# Antibody variants against Spo0M

The target was sporulation-control protein Spo0M from Bacillales.

Target sequence: MILRKYMSLLGVGSATIDLILPKETYYPGEFIEGIFMIKGGTVDQQIKRIECDLVMTDLTNGNEKVIDTTTILTSKLIQSEESDQLTFTFKLADYIPTSSDERSYRFKTRLTFNEGVESKDQDIIQIISK

Starting antibody Fv, each chain numbered sequentially: VH: QLQLQESGPGLVKPSETLTLTCTVSGGSVSGRLDLWVWIRQPPGKGLEWIGHILNKESTNYNPSLKSRVTVSVDTSKNQFSLKLNSVAATDTALYYCARNDIRLGFGAFDIWGQGTLVTVSS VL: QSALTQPASVSGSPGQSITISCTGTSSNVGRPNSVSWYQQHPGKAPELMIYKVSERASGVSDRFSGSKSGNTASLTISGLQAEDEADYYCSSVSGNIRGVFGGGTKLTVL

The predicted pose of the binder on its target:
Amino acid sequence: MILRKYMSLLGVGSATIDLILPKETYYPGEFIEGIFMIKGGTVDQQIKRIECDLVMTDLTNGNEKVIDTTTILTSKLIQSEESDQLTFTFKLADYIPTSSDERSYRFKTRLTFNEGVESKDQDIIQIISK
Amino acid sequence: QLQLQESGPGLVKPSETLTLTCTVSGGSVSGRLDLWVWIRQPPGKGLEWIGHILNKESTNYNPSLKSRVTVSVDTSKNQFSLKLNSVAATDTALYYCARNDIRLGFGAFDIWGQGTLVTVSS
Amino acid sequence: QSALTQPASVSGSPGQSITISCTGTSSNVGRPNSVSWYQQHPGKAPELMIYKVSERASGVSDRFSGSKSGNTASLTISGLQAEDEADYYCSSVSGNIRGVFGGGTKLTVL
């Protein structure tokens, strides 16, 4: 238990988060819906928040820009090996530029615990014209 | 064409454990975008959501039943199951398994089994 | 608690329109795309009619329509037919993906 606690402070065996999206392709202005699937690690951990950024990458130079963010504040204890589910919703701006050979989009998810340790996930999406 | 069929005992004694199984045919219980759901309906009453399982391992339950309920998947048999501990007369109901394809939104149960009646009686 | 509020019964004559209400909270019905409707004939399993508030399920007549205002969803059935006589349930889901049903509405076609 004590060794597992120290390893969790280093992120080893921490709870994980996965964003499940029902599709990978979206239109500007769409409400994106999905599910955060959280699985407990080897010890109990107190969740502080979940943050999910929509990140645009300029593929010509590698620069990234956070377009928008959604945040869930929670103080839920996630027990070792416990599963939990939360809805994800995200409104794409009506005029967001579409994906191209020069521009890509992904969701970048961070699960933050009270001890400051983070678990992360990334999900690529395509934004296309209708 | 995806179909669901419940199976299990029709009669269970009080304080015992109810176990029901739902056989999935025409599709896989392992789909990443499917919630496999249990719902019940006491005689002459409305529908009550019991719980569901996602991706073979992530469960969520009605808080009023959470202490007594377990939902699980058996991929080798293409089945998912309901276990309800310490049953009482109030657990008498028609039990349905169902699927929620999350592409239809959450809470949209698009495929149902025919239901199996479970009576809790001495 | 947690059950969505529906009228116990509604009635209408053949050819008329009726509306069944479903009232929840901002945490369920008030959330985007969070409402579904089911028809259940006696002795049969429920059948999905409407999902995401207003989308008709495959094979469902365009006489059935869904809408929402604030925390109240509505199912409207136009051109009532005898076969529409059934129990109707709404459902919703919370932010932690816990399902909830309304108490059900018995529709009688006079």

All structures and binding outcomes here were predicted by computation, not measured.

## The target strands around I35 and Q85

The first variant combined light S94D and I97V. The serine had grazed target T87, and the isoleucine had rested on I35, Q85, L86 and T87. With both mutations in place, the binder was predicted to bind better, and it became the incumbent. Both positions kept their contacts, while heavy N60 gained a hydrogen bond to target Q85 and heavy I102 met P22. The smaller valine may have let the heavy chain settle closer.

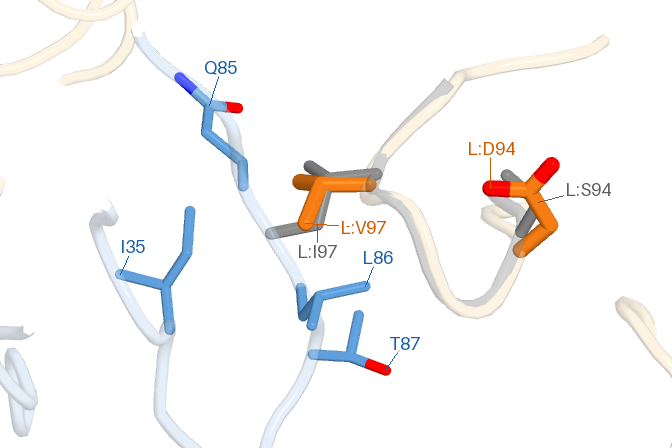
Light I97V and S94D beside target I35, Q85, L86 and T87, with old side chains gray, new ones orange and target residues blue. The close-ups each come from a single predicted structure, whose polar contacts are dashed; the discussion ignores those that don't recur across predictions.

Heavy L54G and I102V trimmed side chains that had touched target I35 and M37, and P22, respectively. The result was a large loss of predicted affinity. No reliable complex emerged, so the cost of removing nonpolar surface could only be inferred.

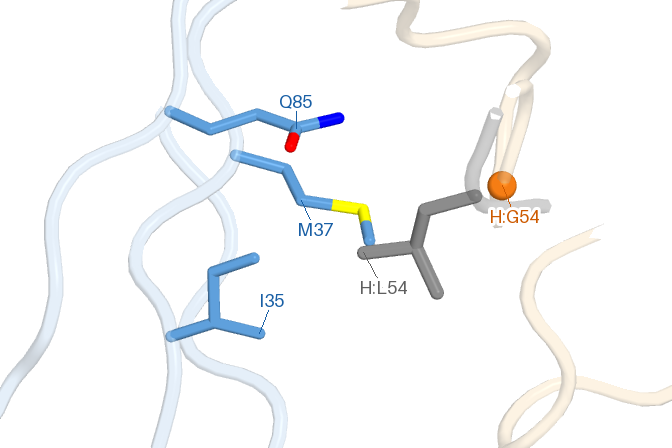
Heavy L54G beside target I35, M37 and Q85.

Heavy F106V replaced a ring lying on target G34, I35 and T87, while light V97S replaced the valine on I35 and Q85–T87. Afterward, the modelled binder held on about as tightly as the incumbent, which stayed. Heavy V106 kept only I35, light S97 made faint contact, and heavy I102 left P22. A new salt bridge from light K52 to target E33 may have compensated.

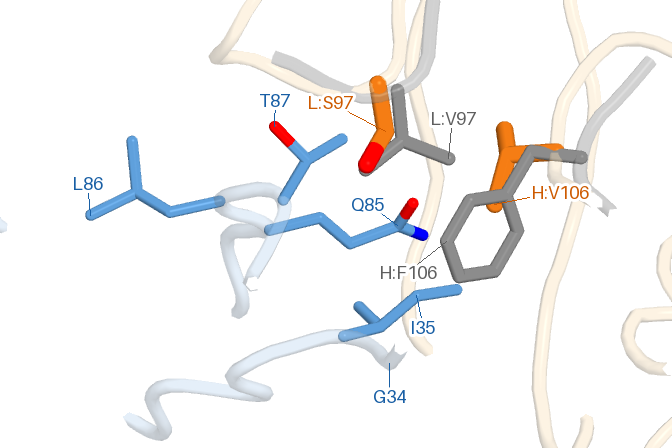
Light V97S and heavy F106V beside target G34, I35 and Q85–T87.

Heavy L33W and S58L changed a leucine on target P22 and a serine that touched M37 and hydrogen-bonded twice to Q85. This binder was expected to bind far worse than the incumbent. The tryptophan added target L21, but heavy positions 58 and 60 lost their Q85 bonds, and heavy L54 lost its packing. Leucine, bulkier and lacking a hydroxyl, probably disrupted the polar network.

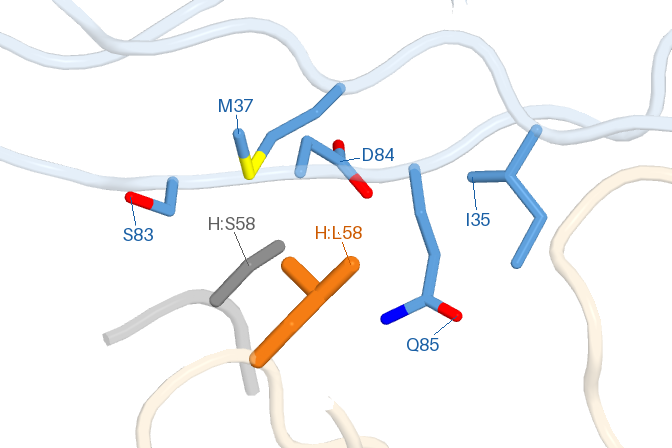
Heavy S58L beside target I35, M37 and S83–Q85.

Heavy S58H changed the same serine, and light V97G removed the side chain covering target I35 and Q85–T87. Predicted affinity fell sharply. The binder could not be placed reliably, leaving crowding near Q85 and lost packing as conjectures.

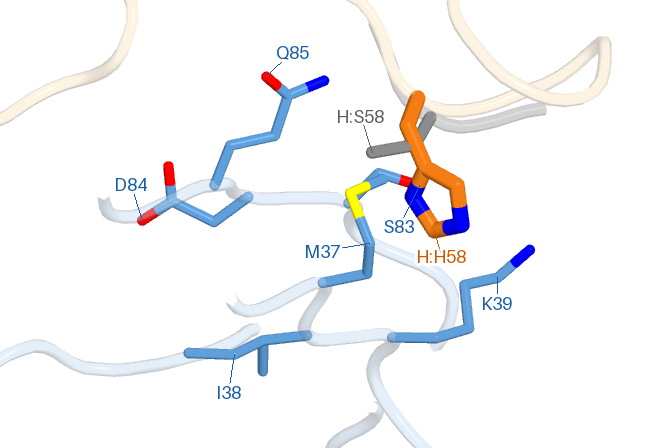
Heavy S58H beside target M37, K39 and S83–Q85.

Heavy L33F and light V97S altered the contacts with target P22 and the I35 patch, respectively. The modelled binder then held on more loosely than the incumbent. The phenylalanine added target I20 and the serine hydrogen-bonded to Q85, but light R31 stopped packing against T87. Since light V97S had been tolerated in another pairing, the ring or the combination seemed responsible.

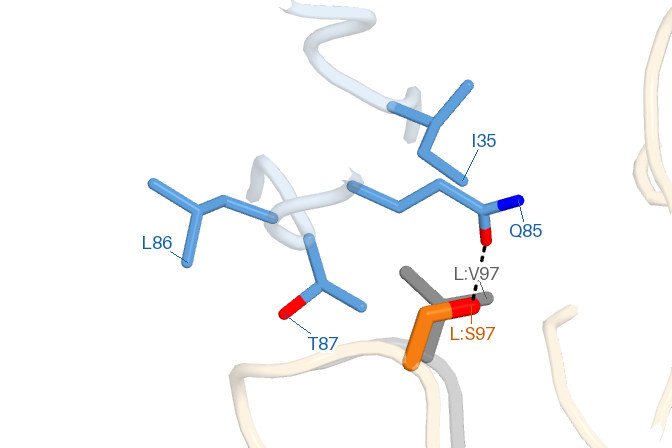
Light V97S beside target I35 and Q85–T87.

## Heavy CDR2 and light CDR3

Heavy L54I reshaped a side chain on target I35 and M37, while light G99S changed a position without steady contact. With these, the binder was predicted to bind better and became the incumbent. The isoleucine only brushed the target, and the serine still had no stable partner. Heavy R32 reached target I20, and heavy E57 exchanged its K39 salt bridge for a backbone hydrogen bond to S83. Any benefit seemed indirect, perhaps from repositioned loops.

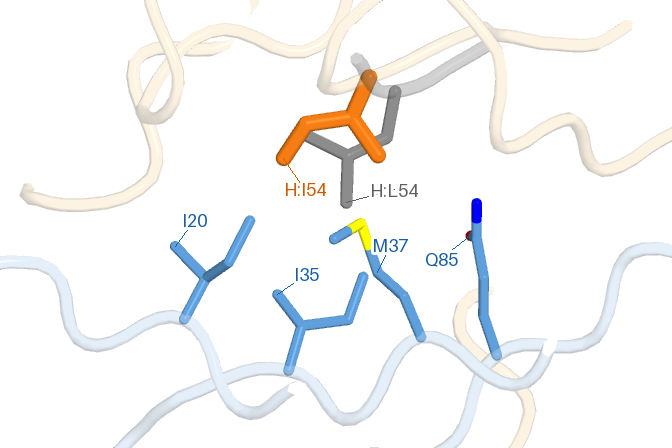
Heavy L54I beside target I20, I35, M37 and Q85.

Heavy N60T and I102V shortened an asparagine that bonded to and lay against target Q85, and an isoleucine on P22. The variant showed a large predicted affinity loss. The threonine kept only the hydrogen bond, the valine scarcely reached P22, and heavy R103 left it too. Thinner packing at both sites probably outweighed the restored bridge to target K39.

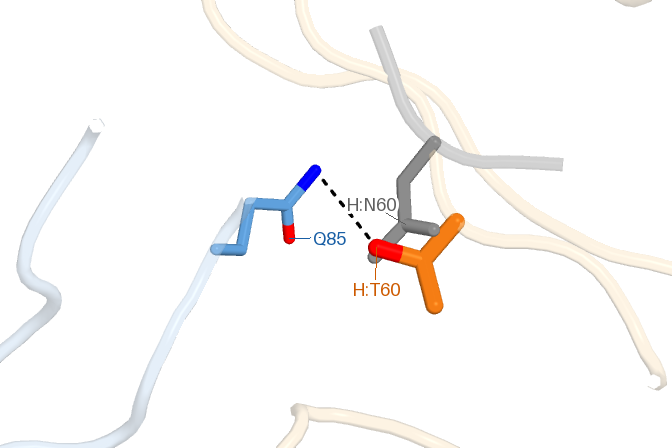
Heavy N60T beside target Q85.

Heavy N55Y and light V97N replaced residues touching target M37 and the I35 patch, respectively. Afterward, the computed grip was far looser than the incumbent's. The tyrosine added target I20. Light N97 kept I35 and T87 and hydrogen-bonded to Q85, while heavy N60 lost Q85 and heavy E57 lost S83. The new amide may have competed for the glutamine.

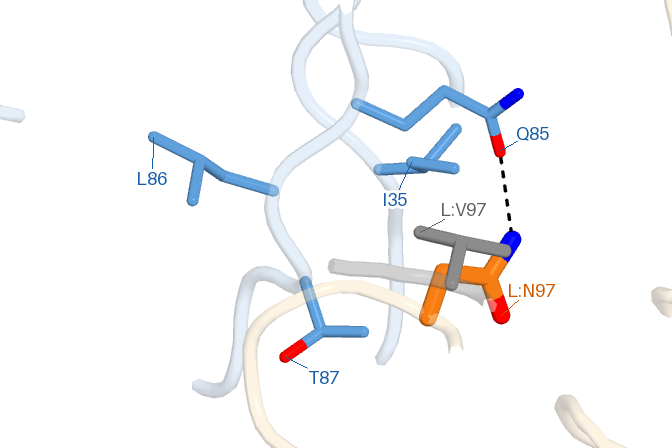
Light V97N beside target I35 and Q85–T87.

Light G95L and N96L replaced a glycine paired backbone to backbone with target T87 and an asparagine hydrogen-bonded to K76. With both leucines, the binder was expected to bind much worse. Both met target L86, and light L95 reached I72 while keeping its backbone pairing. However, the K76 bond vanished, as did those from heavy E57 to S83 and heavy N60 to Q85, suggesting that the bulk shifted the interface.

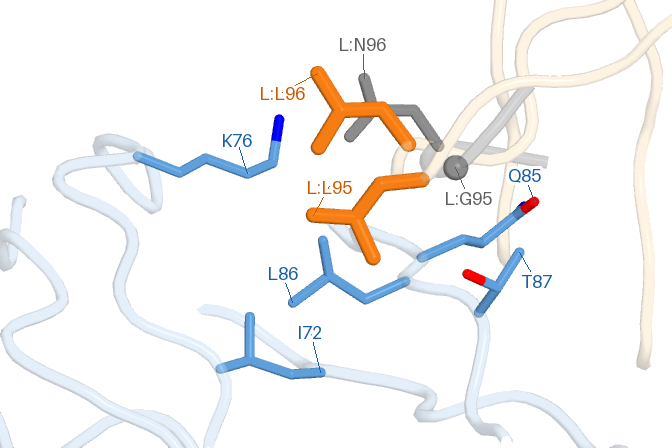
Light G95L and N96L beside target I72, K76 and Q85–T87.

## The CDR1 loops

Heavy R32V removed an arginine that bridged to target D18 and lay on I20, while heavy N55D charged a residue touching M37. Predicted affinity dropped. The valine only skimmed I20, and the aspartate stayed on M37. Losing the salt bridge, or placing charge against methionine, probably cost more than the regained bridge to target K39 returned.

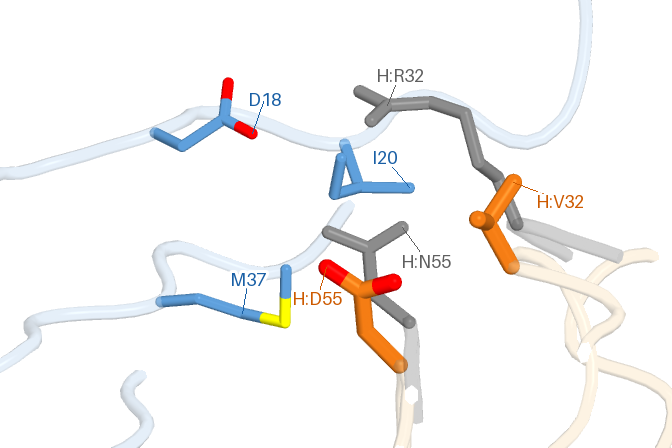
Heavy R32V and N55D beside target D18, I20 and M37.

Heavy L33M changed the leucine on target P22, and light N33R an asparagine hydrogen-bonded to target E33. The modelled binder then held less tightly than the incumbent. The methionine spanned target I20–P22, while the arginine touched F31 and formed a salt bridge with E33. These richer contacts did not explain the decline.

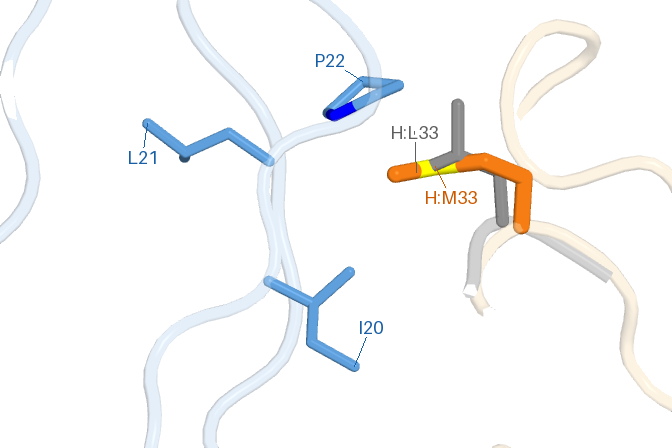
Heavy L33M beside target I20, L21 and P22.

## The nonpolar surface around I20, P22 and I35

Heavy F106L alone replaced the ring on target G34, I35 and T87. With leucine in place, the binder was predicted to bind better and became the incumbent. It kept I35 and T87 but released G34, and light N33 lost its hold on target E33. A smaller aliphatic side chain perhaps fitted more easily, though the contacts offered no clear explanation.

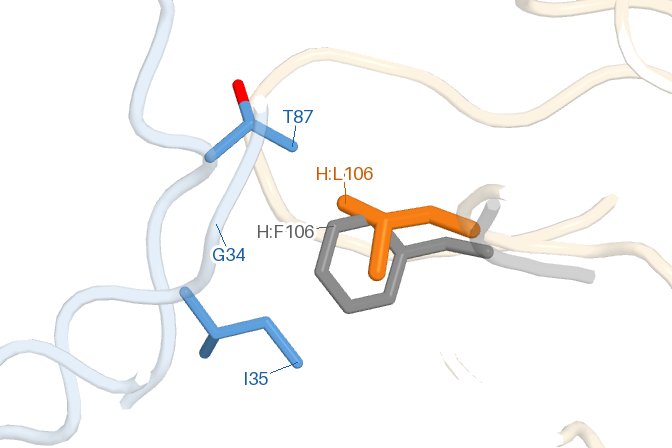
Heavy F106L beside target G34, I35 and T87.

Heavy I54L and I102W changed isoleucines that by then rested on target I20 and P22, respectively. A large loss of predicted affinity followed. The leucine moved to I35, and the tryptophan spread across I20–P22, G34 and I35. Heavy R32 lost D18, heavy R103 lost P22 and heavy L106 lost T87, suggesting that the indole displaced its neighbors.

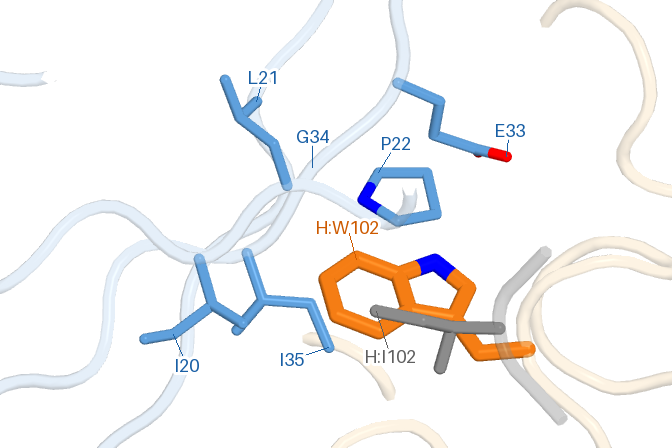
Heavy I102W beside target I20–P22 and E33–I35.

Heavy I54L, again changing the contact with target I20, was paired with light S34I, which replaced a serine without steady contact. Afterward, the computed grip roughly matched that of the incumbent, which stayed. The leucine settled on target I35 and M37, and the isoleucine grazed E33. Either isomer apparently suited heavy position 54, further implicating the previous variant's tryptophan.

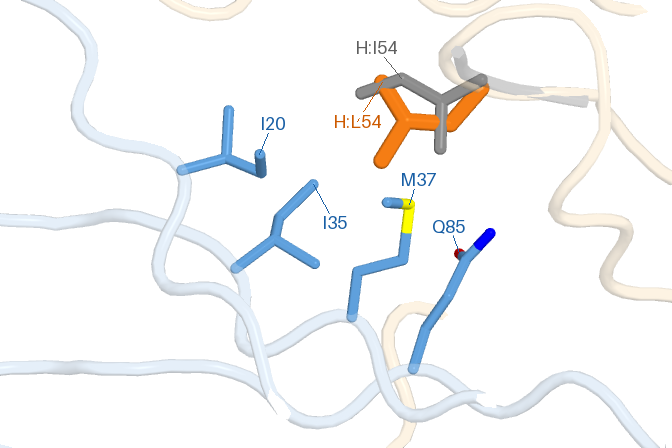
Heavy I54L beside target I20, I35, M37 and Q85.

Heavy I54T made the residue on target I20 more polar, while light N33D charged one that skimmed F31 and E33. This binder was expected to bind worse than the incumbent. The threonine touched target M37 and the aspartate remained peripheral, while heavy R32 lost D18 and heavy N55 lost M37. Reduced nonpolar surface or repulsion from target E33 could have contributed.

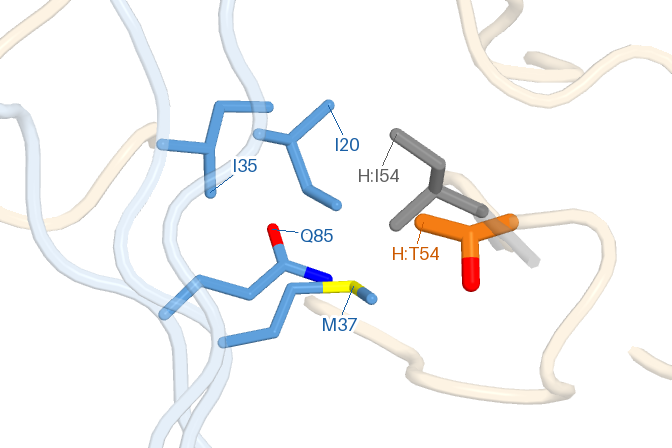
Heavy I54T beside target I20, I35, M37 and Q85.

## The whole interface

The best design carried heavy L54I and F106L with light S94D, I97V and G99S, and was predicted to bind far better than the start.

Final sequence: VH: QLQLQESGPGLVKPSETLTLTCTVSGGSVSGRLDLWVWIRQPPGKGLEWIGHIINKESTNYNPSLKSRVTVSVDTSKNQFSLKLNSVAATDTALYYCARNDIRLGLGAFDIWGQGTLVTVSS VL: QSALTQPASVSGSPGQSITISCTGTSSNVGRPNSVSWYQQHPGKAPELMIYKVSERASGVSDRFSGSKSGNTASLTISGLQAEDEADYYCSSVDGNVRSVFGGGTKLTVL

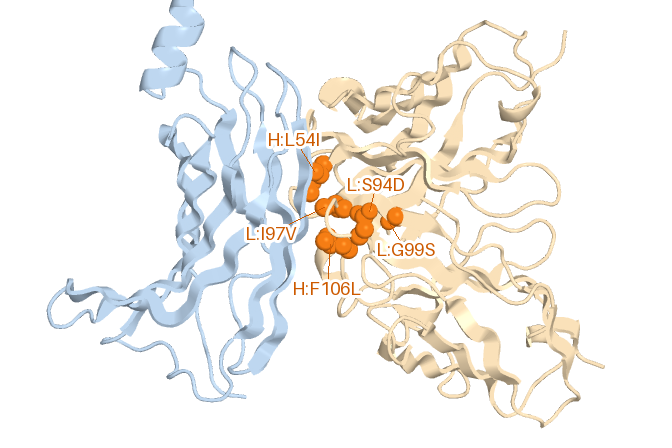
The final complex, with the target pale blue, the binder pale orange and side chains that differ from the start as orange spheres.

The predictions favored hydrogen bonds to target Q85 from heavy H52, S58 and N60, and to T87 from light R31 and the backbone of light G95. Heavy R32 supplied a positive partner for target D18, and light N96 a polar one for K76. On the nonpolar surface, they favored moderate aliphatic side chains: leucine at heavy 33 and isoleucine at heavy 102 against P22, isoleucine or leucine at heavy 54, and leucine at heavy 106 with valine at light 97 over I35 and T87.

They disfavored variants that added bulk at heavy 33, 58 or 102 or light 95 and 96, or that trimmed heavy 32, 54, 60 or 102. Those mutations all came in pairs, so individual blame remained uncertain. Extra contacts often failed to improve predicted binding, particularly when the hydrogen bonds around target Q85 were disturbed.